The target was the DNA replication/recombination mediator RecO N-terminal domain-containing protein from Mycoplasmopsis.

Target sequence: MAEKILQVVVLDIQNANTSDNDAIVQVYSKNGIFSLLAKGVNKSESKNRVNLQIGSLVEIEYFQARLNNKVSLLKKATLISDIDYSNRFNLIFIQKAVNLLKHFPKPYYTLFETYVNCLNYLGLGKNSMLYTYLLAHTLNYFGLDVNVNKCCECNSPSNLCDFKFYKGGFLCGNHMSEQRWTKELKSIYYMYNDLKIFLQICISKVNQTIFYELNKYLEENGIYLN

Starting minibinder sequence: MRFRPVDPDVADAIFRGVLHYADDNGASFREALRYVRREVRRRGASADDRELLRQLDRYLRENPDATTADLLEIYFSFRFR

Co-folded model of the target and the binder:
Amino acid sequence: MAEKILQVVVLDIQNANTSDNDAIVQVYSKNGIFSLLAKGVNKSESKNRVNLQIGSLVEIEYFQARLNNKVSLLKKATLISDIDYSNRFNLIFIQKAVNLLKHFPKPYYTLFETYVNCLNYLGLGKNSMLYTYLLAHTLNYFGLDVNVNKCCECNSPSNLCDFKFYKGGFLCGNHMSEQRWTKELKSIYYMYNDLKIFLQICISKVNQTIFYELNKYLEENGIYLN
Amino acid sequence: MRFRPVDPDVADAIFRGVLHYADDNGASFREALRYVRREVRRRGASADDRELLRQLDRYLRENPDATTADLLEIYFSFRFR
């Protein structure tokens, strides 16, 4: 077995059928989803147990199995994230985000980085906006990415005044269907370009509109990530 | 507030640099602008970089009470109607 070190997000922990002390840990990484056998993790004194919390970012050391029918073994888990699990809104975000990440078994580094970035702002009263931000960054995986820097019809970098996911992004005054509210345009632009600014300027009503349009776009393309 | 046009991507980089530095360091926008100017010069300032830096320096001297919202409105005018 080859020894490896990797940063991962914990997606699931289930008891192993072969031992009461052992668990199967499903993890999300830049390299996709995989599972590890964690021996002795269910013992009350286990240091790995406290570091393996659903949705947490951890650095793992593990022995990678060389054969298809062999499971990789967790050696050590070191907790990186500091999630407040006593906050009910954080639990809601984690549940939704983990369910979302489970749809991405193949490598998709952009979504991994996006989730890790969300953890820096968790529990500050903006968790619904963080989920909208996370969901918005799934589009590229499906070939549904949008143009947020130029008119998607003529490539003009200025005079942008409308946005339609189904048309491919922002539209200038010559190609608009409607003049959209400036708060919506700003929020969409910064949702893709600067999470900190997005969270500062977005309001709940605008977030609800963006979230609705984003889900509608995914659903119209046959994609269900609930 | 009339800023002569520059490349919107140049505007994004400079305004984002100023806003983040000010927030991260508890600095004034004038302090943040000095930092951003040094970084731009180190990597090689374009004509648009120099023009925007000059206009923003003048704006901040003339508007010492400018807020984050004021700067975001200026930036947004380079890209959006």

None of these binders was made or assayed; all structures and binding outcomes are computed predictions.

## Round 1: Y75->N

The edit Y75->N, in binder helix 4, greatly improved predicted binding and was carried forward. The tyrosine had rested against target Y189 and Y190 and hydrogen-bonded to Y189. Asparagine instead hydrogen-bonded to Y190, and binder H20 gained contact with target K196. A small polar side chain may fit beside the two target rings more comfortably than a third ring does.

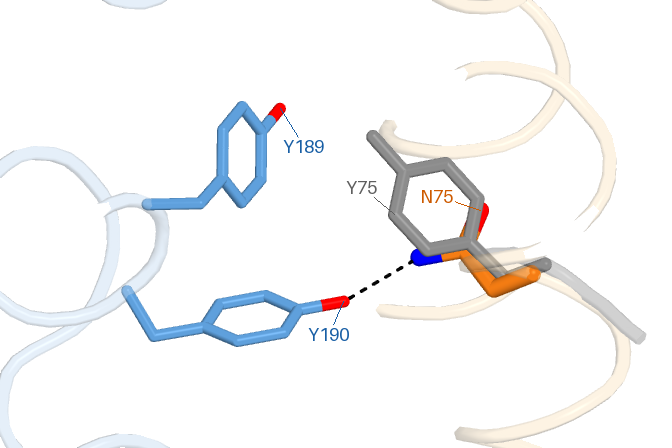
Binder edit Y75->N, with the old side chain in gray, the new one in orange, and target Y189 and Y190 in blue. Here and below, any dashes link polar atoms that lie close in one sampled model; some don't hold up in repeat predictions, and the text doesn't count them.

## Round 2: D12->L, F76->E, R81->N

Combining D12->L in helix 1, F76->E in helix 4 and R81->N in the binder's tail left predicted binding essentially unchanged, and the edits were not kept. Leucine touched target Y189 and N193 but could not hydrogen-bond to Y189. Glutamate formed a salt bridge with target K186 and a hydrogen bond to Y190, while binder E73 lost its bridge to K186. Asparagine gave up the arginine's contacts with target C161, M176 and Q179. Gains and losses may have cancelled.

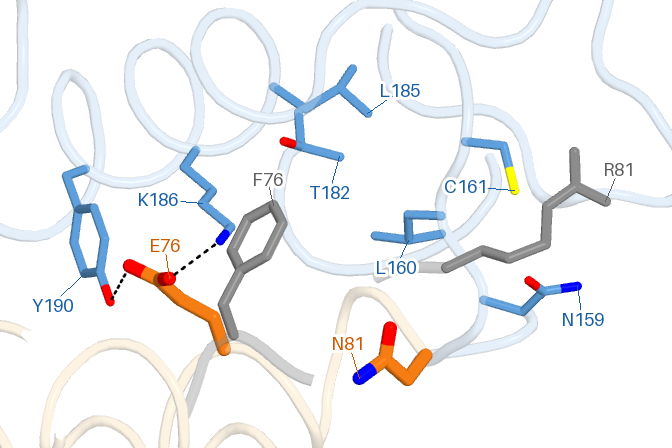
Binder edits R81->N and F76->E, with target residues including N159, C161, K186 and Y190.

## Round 3: R4->E

With R4->E, in the binder's N-terminal loop, the variant ranked level with the best design so far and was set aside. Neither side chain held a steady contact with the target, which probably explains why reversing the charge mattered so little.

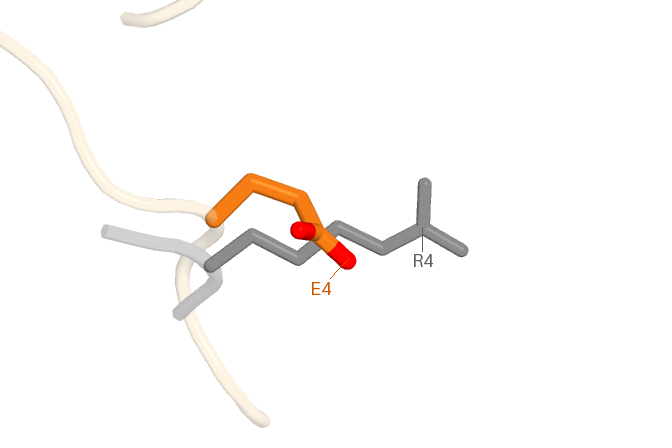
Binder edit R4->E, with no target residue near enough to draw.

## Round 4: H20->R

Predicted affinity fell with H20->R in binder helix 1. Histidine had hydrogen-bonded to target D194 and lain against K196, whereas arginine only grazed D194. The salt bridge from binder D24 to target K196 also disappeared. The longer, positively charged side chain may be poorly suited to a site beside that lysine.

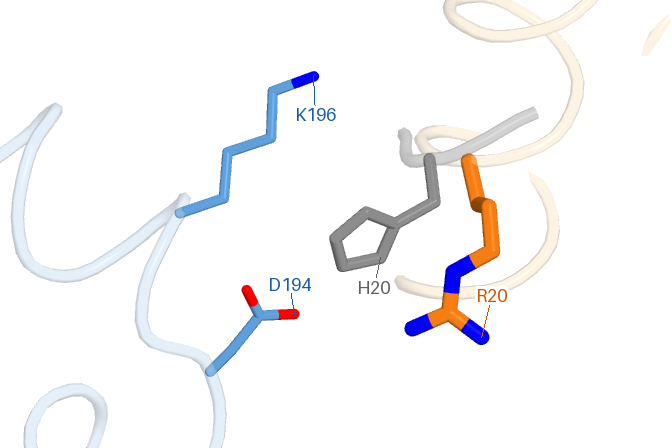
Binder edit H20->R beside target D194 and K196.

## Round 5: D12->Y, A13->F, T68->S

A binder carrying D12->Y and A13->F in helix 1 and T68->S in helix 4 ranked lower. Tyrosine stayed against target Y189, but replaced the aspartate's hydrogen bond to it with one to the N193 backbone. Binder position 13 had no lasting target contact in either form, and position 68 lost a glancing one with target Q200. The decline could not be assigned to any one edit.

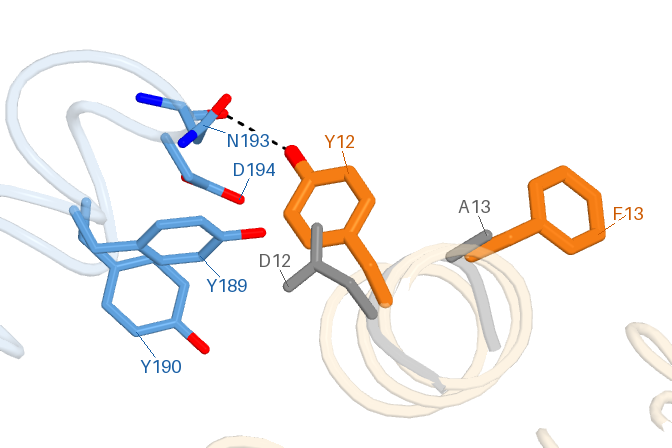
Binder edits D12->Y and A13->F near target Y189, Y190, N193 and D194.

## Round 6: D23->P, F80->L, R81->P

Together, D23->P in helix 1 and F80->L and R81->P in the binder's tail sharply reduced predicted binding. The variant could not be placed reliably on the target. Previously, D23 had paired with target K196, F80 had nestled among target L160, F170, L185 and Y189, and R81 had shared a backbone hydrogen bond with target L160. Proline restricts the backbone and lacks an amide hydrogen, and leucine is smaller than phenylalanine, so any of the edits could have contributed.

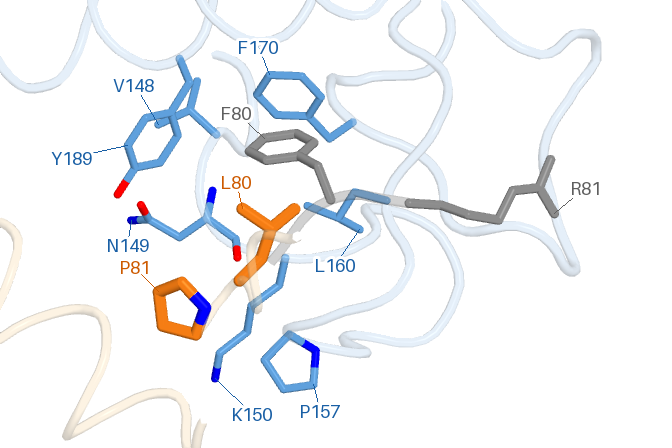
Binder edits F80->L and R81->P, overlaid on the earlier design's pose, with target residues including L160, F170 and Y189.

## Round 7: R4->D, R34->A, N75->Y

The binder edits R4->D in the N-terminal loop, R34->A in helix 2 and N75->Y in helix 4 ranked far lower than the best design so far. Positions 4 and 34 had no stable target contact before or after. The restored tyrosine again lay against target Y189 and Y190, hydrogen-bonding to Y189 in place of Y190. Given round 1, this reversal was the likeliest cause.

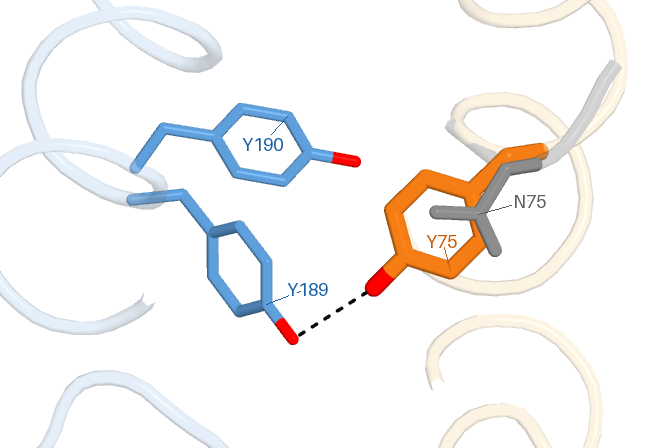
Binder edit N75->Y beside target Y189 and Y190.

## Round 8: R79->K

At the end of binder helix 4, R79->K reduced predicted binding. Lysine kept the hydrogen bonds to the backbone of target N149, N159 and L160 and added one to P157, but lost the hydrogen bond to Y189 and the packing against N149. Positive charge alone seemed insufficient: arginine's broad, flat guanidinium group may better span the target's loop and helix.

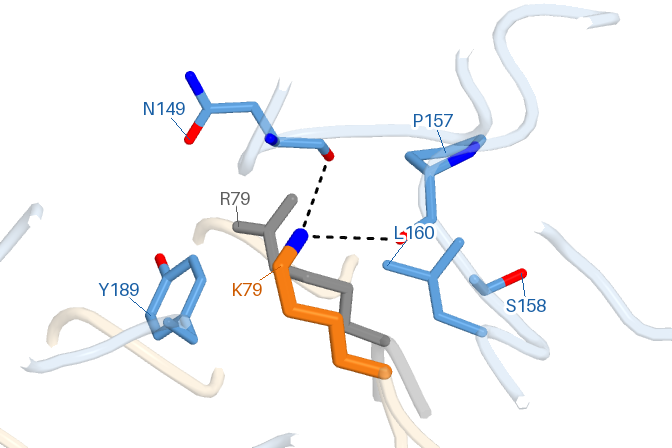
Binder edit R79->K among target N149, P157, S158, L160 and Y189.

## Round 9: D12->S, F76->M, R81->L

Predicted affinity dropped when the binder took D12->S in helix 1, F76->M in helix 4 and R81->L in the tail. Serine kept the hydrogen bond to target Y189 but not the packing. Methionine shifted from target T182 and L185 toward Y189 and Y190, and leucine no longer reached target M176 or Q179. These losses may have added up, although none was isolated.

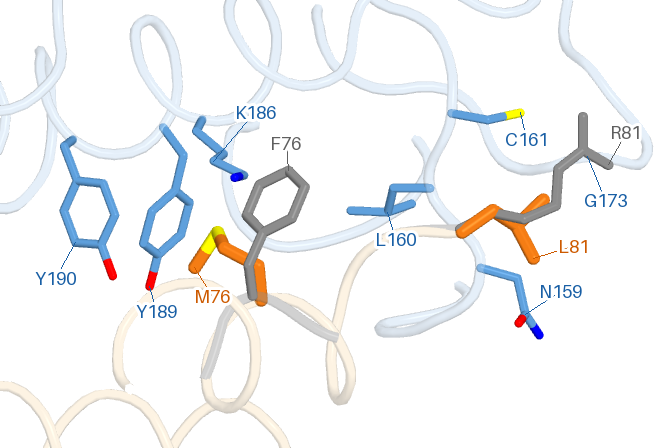
Binder edits R81->L and F76->M, with target residues including N159, C161, K186 and Y190.

## Round 10: A32->G, T68->S, F76->D

Predicted affinity rose with A32->G in binder helix 2 and T68->S and F76->D in helix 4, and all three were carried forward. Position 32 still had no steady target contact, and position 68 still only brushed target Q200. Phenylalanine had leaned on target T182, L185 and K186, whereas aspartate formed a salt bridge with K186 and a hydrogen bond to Y190. Binder F80 also gained contact with target K186, while binder L72 left target Y190.

The new polar pairing was a plausible explanation, but F76->D was never tried alone. Glutamate had made the same contacts in round 2, alongside different edits, without a net gain.

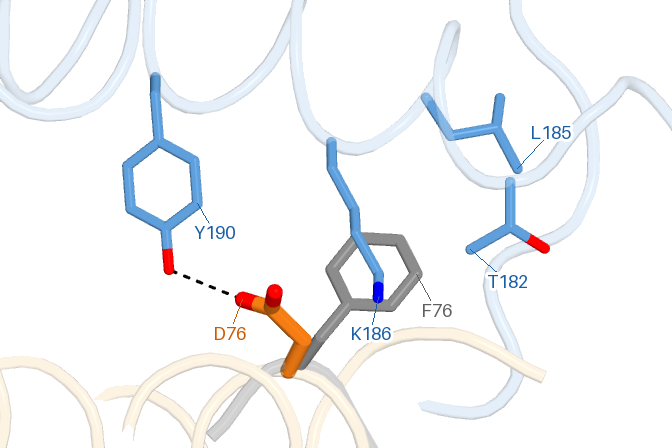
Binder edit F76->D near target T182, L185, K186 and Y190.

## Round 11: L72->D

The edit L72->D in binder helix 4 ranked far below the best design so far, now that of round 10. Leucine had covered target I197, but aspartate found no steady partner. Binder D12 and R16 also lost their hydrogen bonds to target Y189 and N193, respectively. A charge at this hydrophobic contact apparently unsettled helix 1 as well.

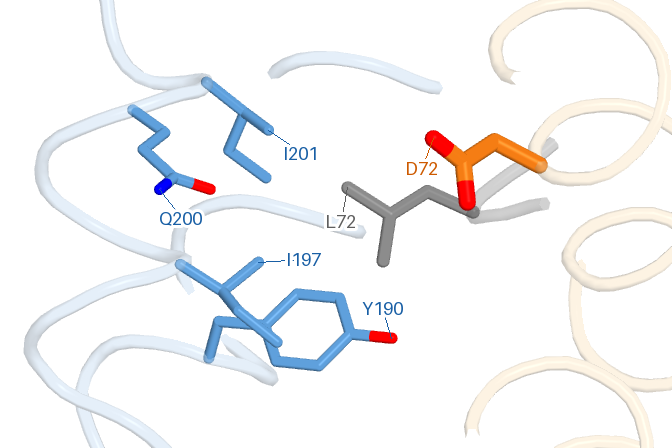
Binder edit L72->D near target Y190, I197, Q200 and I201.

## Round 12: S68->T, R79->F, R81->Q

Predicted binding was greatly reduced by S68->T and R79->F in helix 4 together with R81->Q in the binder's tail. No trustworthy bound arrangement emerged, so the new contacts were unknown. Both arginines had held the target loop around N159 and L160. Phenylalanine cannot supply R79's side-chain hydrogen bonds to target N149 and Y189, making it a reasonable but unconfirmed suspect.

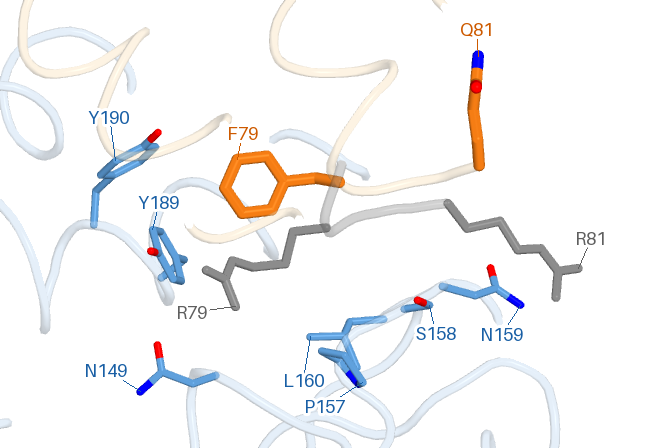
Binder edits R79->F and R81->Q, with target residues including N149, N159, L160 and Y189.

## Round 13: F80->R

With F80->R in the binder's tail, predicted affinity fell steeply. The phenyl ring had sat among target L160, F170, L185, K186 and Y189, while the variant's position on the target was uncertain. This largely hydrophobic pocket probably could not offset the cost of burying a charge.

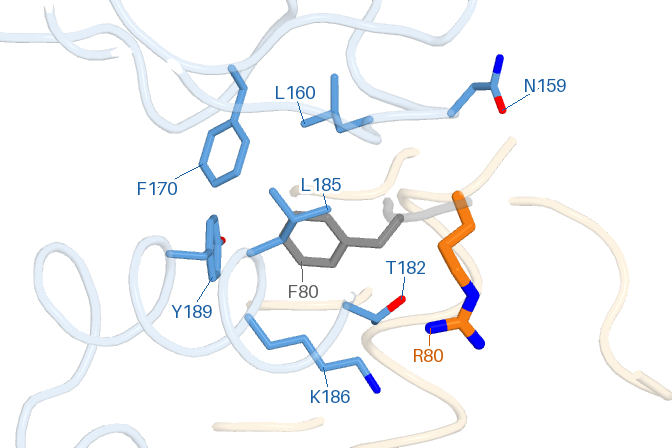
Binder edit F80->R, overlaid on the earlier design's pose, with target residues including L160, F170, L185 and Y189.

## Round 14: D12->E, R16->K, H20->D

Three edits in binder helix 1, D12->E, R16->K and H20->D, together ranked much lower. Glutamate preserved the contacts with target Y189. Lysine kept the salt bridge to target D194 but lost N193 and I197, and aspartate let go of target D194 and K196, perhaps repelled by D194. The hydrogen bond from binder N75 to target Y190 vanished too. Each edit's share was unresolved.

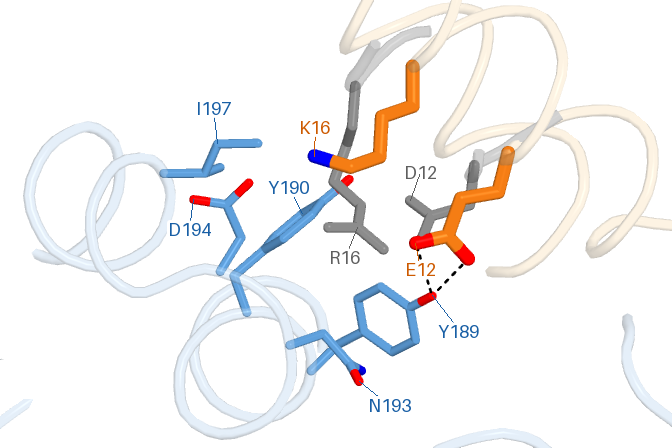
Binder edits R16->K and D12->E near target Y189, Y190, N193, D194 and I197.

## Round 15: D12->E

On its own, D12->E in binder helix 1 strongly reduced predicted binding. The longer side chain still touched target Y189 but no longer hydrogen-bonded to it. The contacts did not fully explain so large a fall, since the round 2 variant also lacked this bond and held its rank.

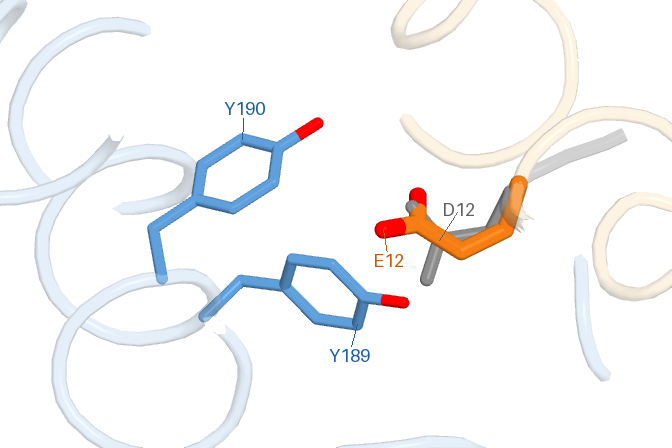
Binder edit D12->E beside target Y189 and Y190.

## Final design

The overall best design came from round 10. It carried A32->G, T68->S, Y75->N and F76->D, ranked far higher than the start, and had a confidently predicted interface.

Final sequence: MRFRPVDPDVADAIFRGVLHYADDNGASFREGLRYVRREVRRRGASADDRELLRQLDRYLRENPDATSADLLEINDSFRFR

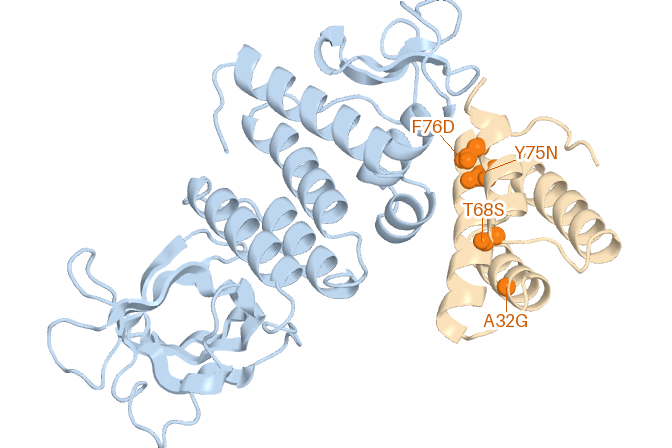
The final complex, with the target in pale blue, the binder in pale orange and side chains that differ from the start as orange spheres.

## What the predictions favored

At the binder's C-terminal end, the predictions favored phenylalanine at 80 in the pocket around target L160, F170 and L185, and arginine at 79 linking target N149 and Y189, with R81 lying along the adjoining target loop. Helix 4 did best with hydrophobic L72 against target I197 and short polar side chains facing target Y190 and K186: asparagine at 75 and, less certainly, aspartate at 76. In helix 1, the preferred residues were aspartate at 12 for target Y189 and histidine at 20 for target D194. Binder R16 bridged to target D194, and binder D23 and D24 to target K196, although none of these three was edited alone.

The predictions argued against a charge at binder position 72 or 80, tyrosine at 75 and arginine at 20. Even the charge-preserving edits D12->E and R79->K were disfavored, suggesting that side-chain length and shape need to be matched along with charge.